Q: What are the two sequences?

A: The target, a homing endonuclease LAGLIDADG domain-containing protein from Bacteria candidate phyla, is: MLLSGEYIAGFVDGEGCFSITIGKHHTTKNRLDPRLNFEIELRGDDREVLEMIAETLGCGRIYELNYDRYGWYPHVKLKISGIKDIAEKIIPFFRKYSLFAKKRFSFEIFCQAAKVFEDKQHLTKEGIEKLIYLKTQMNKYSSRSSIRQGAGKPRARREES

The starting 90-residue minibinder is: GEIEMRFRFRLRGREFELVLSAPRGRRFSLREIERLARENHRRFRRFDRRLLRFRRENKNLSEREKEAIQEAFAEAGRLYRRILALLFGS

A model of the two together, with the target as the first chain:
């Protein structure tokens, strides 16, 4: 089932997260591995809406997350991290269906980061320095509200509503 | 105070209602706006979950009924975005 752009933009205003991660390269010592991510993380009983969003966006993978060591409900996460999907699908979508407030600012910084990747500068010293700066700016406005609302709470029984 | 905006959808004897709140005629603090945004989001998600459950549990929906449910999601989305505009974009 396909969802409207208005629905998805509204959903992402509340539940979505744009992020820049800069980790270590798994096979090359002391090399950084920057990545861009668009994610929605929900409690596991909300998998169906993530499937519908992924179908409508035409991209993304859904992961199951186990939080048993914290006593929390399992979660599900929709994640898009490939620069092709981000540049061709995610960014054009939210330029058409605008986001609000902190999410809008987070999205605009995300677009600047995507340009560094599109210009193939994300592995240069200058590009990585820019991505670190953008990540710092994005963290001021980035919200993982869906993650914080679900992941930080003790596990509770599933309720009908 | 606050105003409420409502959307109701009925199908096969079931009623689904979305009620969202926005400020009226006074300046709200950032904390108050964040509270309204969280409450509105919880209500939007509850409507969403109830309608998704209904769709899943009714395997014999006609094509016209499936289209009505899709339009109900779209109307809920439009209302929610209107509320976000009143909270953050005015």
């Amino acid at each position: 089932m396909l969802l409207s752009g208005e629905y998805i933009a509204g959903f992402v205003d509340g539940e979505g997260c744009f992020s820049i991660t800069i980790g270590k390269h798994h096979t090359t010592k002391n090399r950084l591995d920057p990545r861009l991510n668009f994610e929605i993380e929900l409690r596991g009983d909300d998998r169906e809406v993530l499937e519908m969003i992924a179908e409508t966006l035409g991209c993304g993978r859904i992961y199951e997350l186990n939080y048993d060591r914290y006593g929390w409900y399992p979660h599900v996460k929709l994640k898009i991290s490939g620069i092709k999907d981000i540049a061709e699908k995610i960014i054009p979508f939210f330029r058409k269906y605008s986001l609000f407030a902190k999410k809008r600012f987070s999205f605009e910084i995300f677009c600047q980061a995507a340009k560094v990747f599109e210009d193939k500068q994300h592995l240069t010293k200058e590009g990585i320095e820019k991505l670190i700066y953008l990540k710092t700016q994005m963290n001021k406005y980035s919200s993982r509200s869906s993650i914080r609302q679900g992941a930080g709470k003790p596990r509770a029984r599933r309720e009908e509503s | 105070g606050e105003i409420e905006m409502r959307f109701r959808f009925r199908l096969r004897g079931r009623e689904f209602e979305l009620v969202l709140s926005a400020p009226r005629g006074r300046r709200f603090s950032l904390r108050e706006i964040e509270r309204l945004a969280r409450e509105n989001h919880r209500r939007f998600r509850r409507f969403d979950r109830r309608l998704l459950r209904f769709r899943r549990e009714n395997k014999n929906l006609s094509e016209r009924e499936k289209e009505a449910i899709q339009e109900a999601f779209a109307e809920a989305g439009r209302l929610y975005r209107r509320i976000l505009a009143l909270l953050f974009g005015s």

Q: Where do they meet?

A: Two binder helices cover the target's N-terminal region, from M1 to E15, along with a stretch from D46 to M52 and the area around F100. The site mixes nonpolar and acidic side chains. All structures and binding effects here are computed, not measured, and may be mistaken.

Q: What does the binder mutation F88->H do?

A: It ranks worse. F88, on the second helix, rests against the target's A101, and the variant has no reliable pose. Histidine may be too polar for this spot.

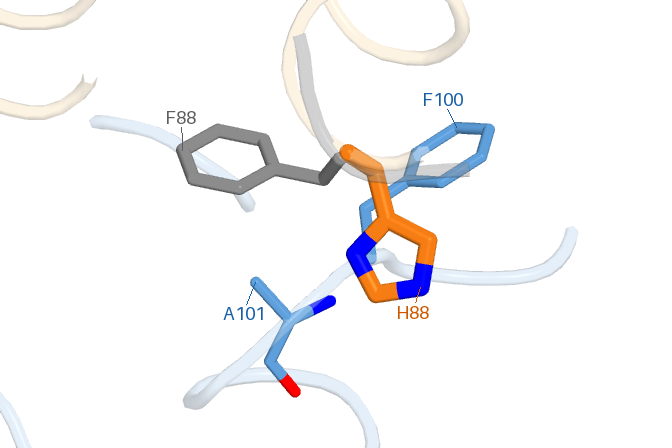
F88->H overlaid on the parent's pose near target F100 and A101, with the old side chain gray, the new one orange and target residues blue. Here and below, any dashes link polar atoms that lie close in one sampled model; the text goes by what most predictions agree on, which may be fewer bonds.

Q: And Q70->R, on the same helix?

A: It comes out ahead in the prediction and becomes the parent sequence. Arginine keeps glutamine's contact with target M1 but drops its hydrogen bond to the L2 backbone, and binder R81 loses a salt bridge to target D13. These contacts don't explain the gain.

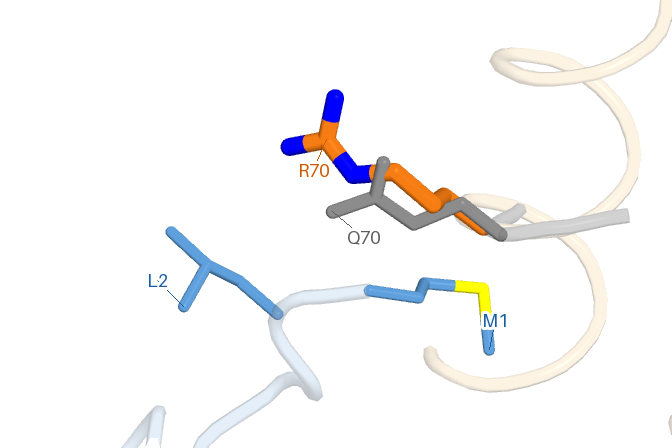
Q70->R beside target M1 and L2.

Q: What about F44->A, on the first helix?

A: Predicted affinity falls sharply. F44 lies against the target's Y7 and F11, and with alanine the pose becomes uncertain. Removing the ring probably leaves a hole in an aromatic cluster.

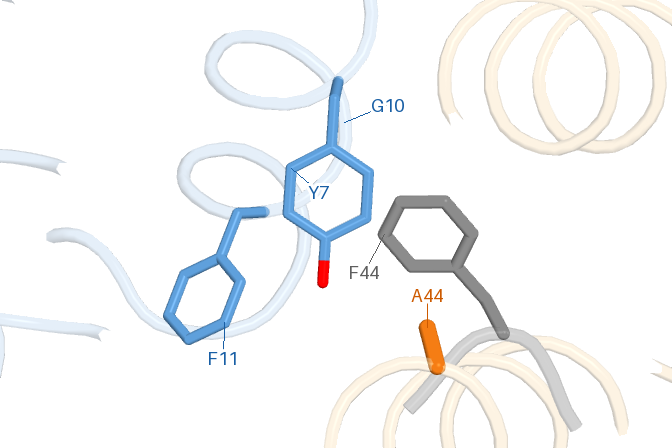
F44->A with target Y7, G10 and F11.

Q: How does its neighbor R45->S fare?

A: It ranks far worse, without a dependable pose. R45 both leans on target F11 and forms a salt bridge with D46. Serine presumably lacks the reach and charge for these jobs.

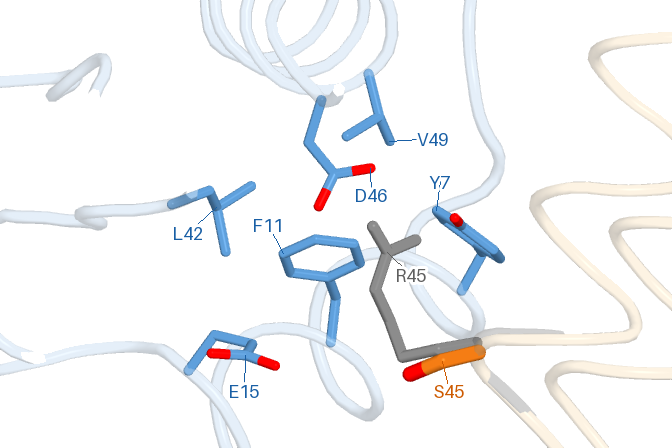
R45->S overlaid on the parent's pose, with target residues including F11, E15 and D46.

Q: What happens with A85->V?

A: It is predicted to destabilize the complex greatly. A85, on the second helix, sits against target F100, and the valine variant cannot be placed reliably. A branched side chain may crowd that ring, and valine also suits helices less well.

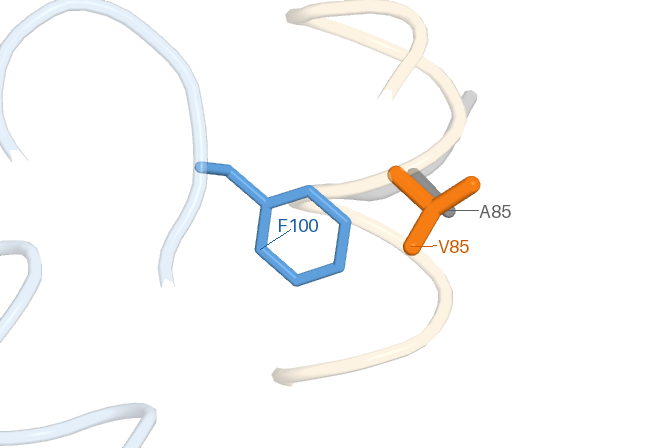
A85->V overlaid on the parent's pose beside target F100.

Q: And A74->Y?

A: That falls far behind in the prediction. A74, also on the second helix, only grazes target S4, and tyrosine leaves the binding mode unclear. There may be no room for a ring.

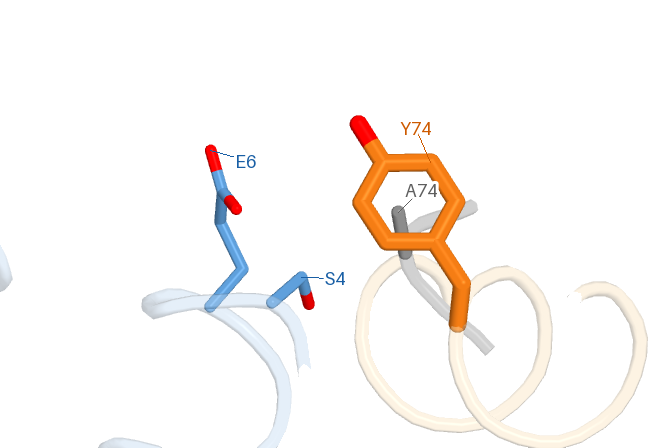
A74->Y near target S4 and E6.

Q: What does reversing a charge with R55->E do?

A: Predicted affinity drops steeply, and no trustworthy pose emerges. R55, on the first helix, lies along target M1. Glutamate is shorter, and the site's acidic residues may repel it.

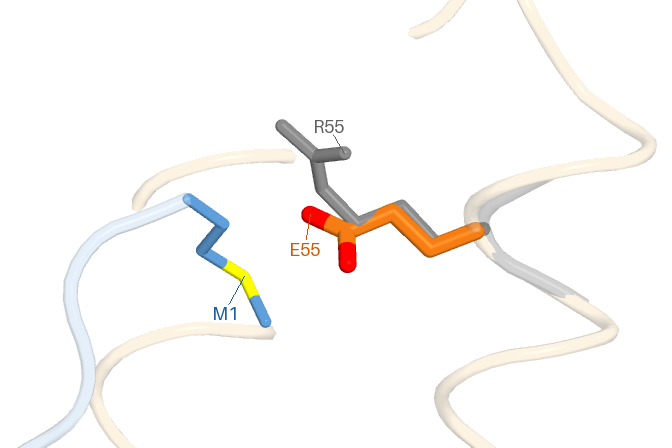
R55->E overlaid on the parent's pose beside target M1.

Q: How about G77->E?

A: It ranks far worse. G77, on the second helix, just brushes target E6 and Y7, and the variant's placement is uncertain. Glycine likely allows a close approach, whereas glutamate adds bulk and a like charge near E6.

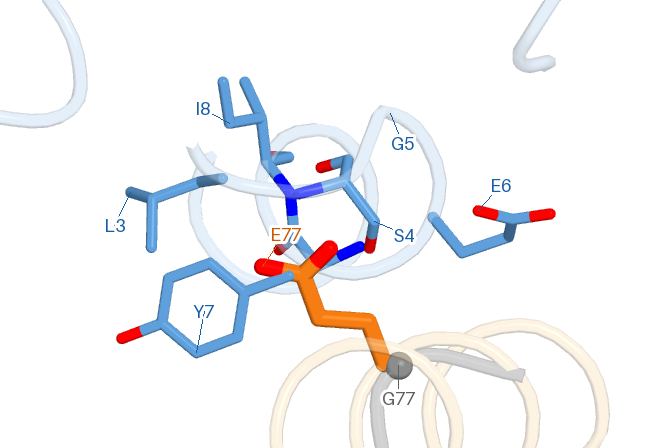
G77->E overlaid on the parent's pose, with target L3 through I8.

Q: What if H41->R and F88->L come together?

A: The pair comes out far behind in the prediction, with no convincing pose. In the parent sequence, first-helix H41 touches target G14 and E15 and hydrogen-bonds to E15, while F88 covers F100 and A101. Either mutation, or both, could be responsible.

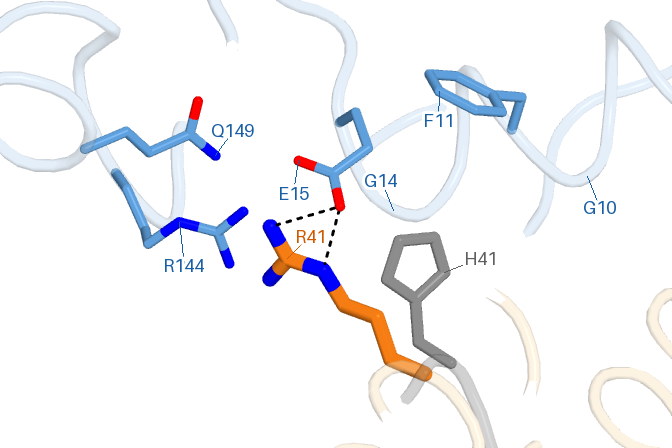
H41->R with target residues including G14 and E15.

Q: And F88->Y?

A: Predicted affinity rises greatly, and this becomes the parent sequence. Tyrosine meets the same target residues, F100 and A101. Given the histidine result, a six-membered aromatic ring seems to fit here, though the contacts don't reveal what the hydroxyl adds.

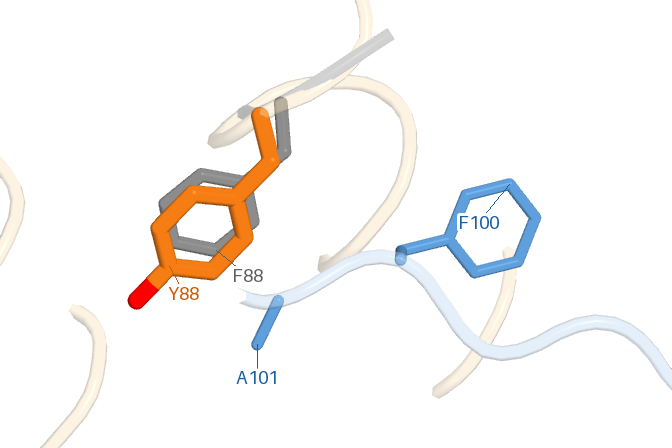
F88->Y against target F100 and A101.

Q: What comes of A76->S?

A: It ranks better and is carried forward. This second-helix alanine has no consistent target contact, while serine lightly touches Y7. Binder E34 also gains contact with target K102, so a subtle shift in fit may contribute.

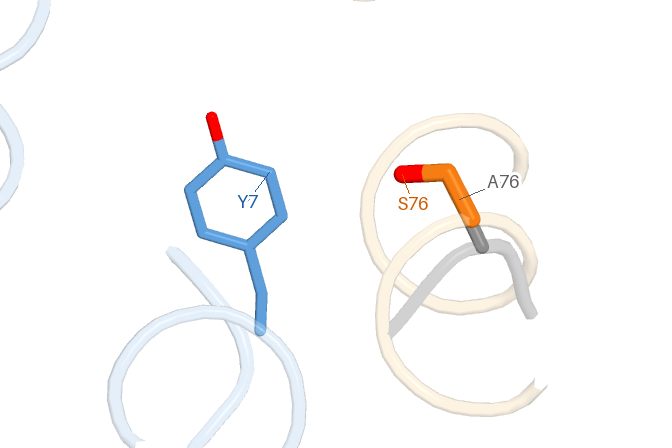
A76->S near target Y7.

Q: What does R55->Y do?

A: It is predicted to destabilize the complex. In this parent sequence, R55 touches target M1 and forms a salt bridge with E48. Tyrosine keeps only the M1 contact, and new packing by binder L52 and R56 on E48, and I69 on M1, evidently doesn't compensate. Together with the glutamate result, this suggests that positive charge matters here.

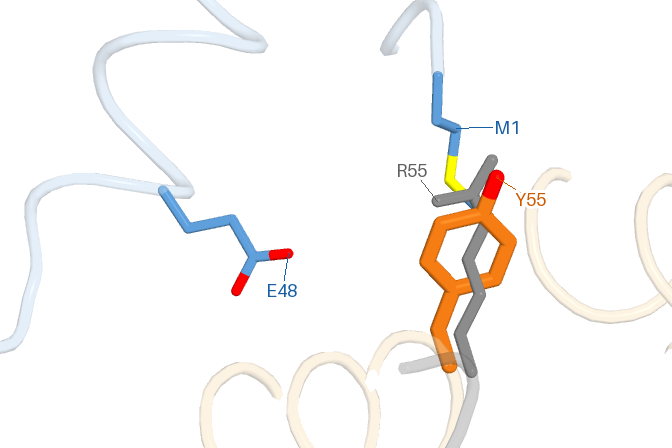
R55->Y with target M1 and E48.

Q: And F73->L, on the second helix?

A: The ranking is about level, so the parent sequence stays. Phenylalanine touches target M1, L3 and Y7, but leucine touches only Y7. Meanwhile, binder R45 gains a salt bridge to E15 and R49 packs against D46, which may offset the loss.

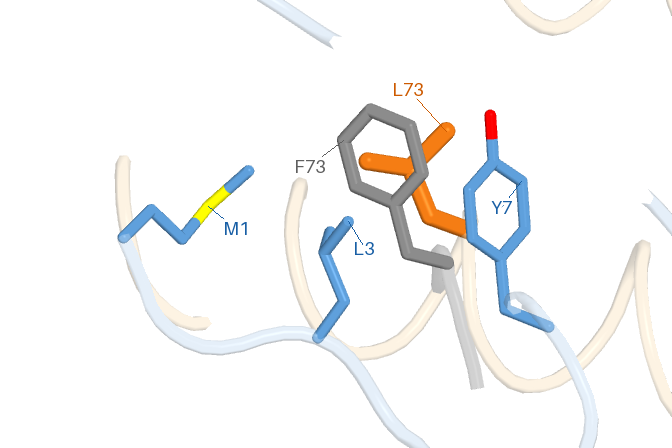
F73->L with target M1, L3 and Y7.

Q: How does L30->M fare?

A: Predicted affinity is essentially unchanged, and the mutation is not kept. L30, on the first helix, touches target K102, while methionine makes no lasting contact. That interaction apparently contributes little.

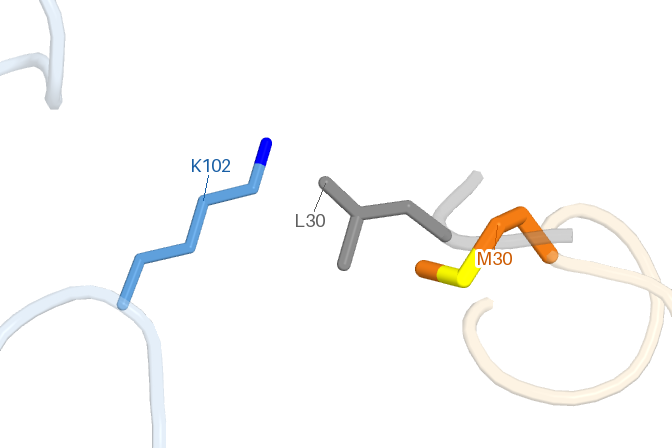
L30->M near target K102.

Q: What about R49->A?

A: It comes out behind in the prediction. This first-helix arginine pairs with target D46, and alanine has no stable contact. Binder R45 gains a bridge to E15 and S90 meets F100, but the missing charge pair seems to count for more.

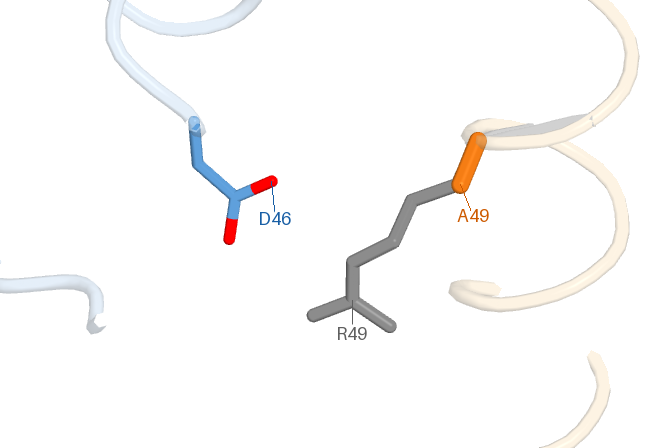
R49->A beside target D46.

Q: And A37->F together with F73->L?

A: The pair is predicted to stabilize the complex, and both are kept. A37, on the first helix, has no regular target contact, whereas phenylalanine reaches D13, G14 and A101. L73 again touches only Y7, and R45 again bridges to E15. Since F73->L alone is neutral on the same parent sequence, the gain probably comes from F37 covering unused surface, although A37->F is not tested alone.

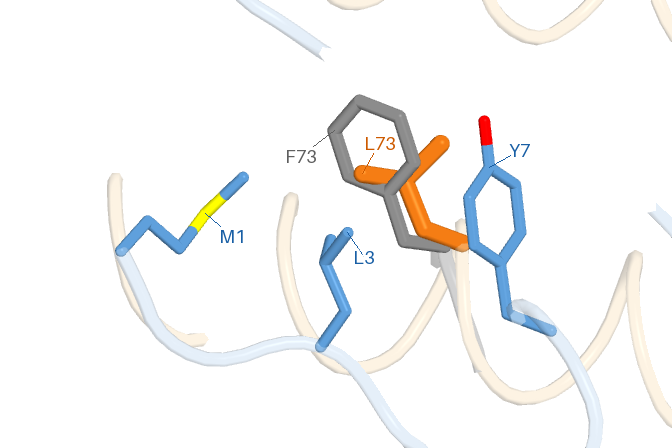
F73->L with target M1, L3 and Y7.

Q: Which design ranks best overall?

A: The one carrying A37->F, Q70->R, F73->L, A76->S and F88->Y. It ranks far better than the start, and its interface is predicted with confidence: GEIEMRFRFRLRGREFELVLSAPRGRRFSLREIERLFRENHRRFRRFDRRLLRFRRENKNLSEREKEAIREALAESGRLYRRILALLYGS

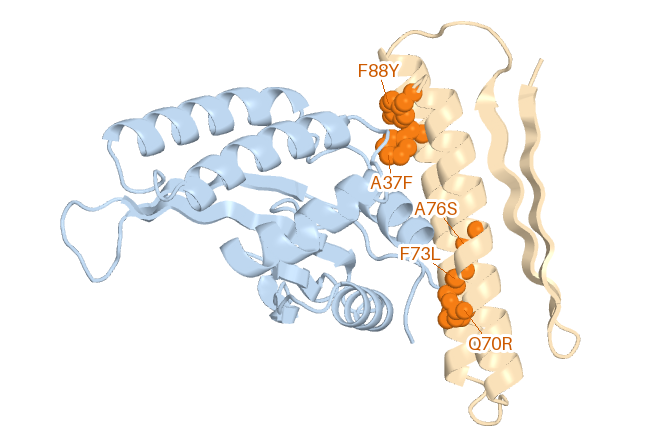
The whole final complex, with the target pale blue, the binder pale orange and side chains that differ from the start as orange spheres.

Q: What does this target want from a binder?

A: The predictions favor aromatic rings at binder position 44, against target Y7 and F11, at 88, preferably tyrosine, against F100 and A101, and probably at 37, over G14. They favor arginines at 45, 49 and 55, facing the target's acidic E15, D46 and E48. Arginine at 70 and serine at 76 also help, for less clear reasons, while 30 and 73 tolerate the hydrophobic swaps tried.

They disfavor shrinking F44 or R45, removing the positive charge at 49 or 55, and putting histidine at 88. Above all, the second helix appears to need small residues at 74, 77 and 85, where it comes close to the target, so added bulk there is best avoided.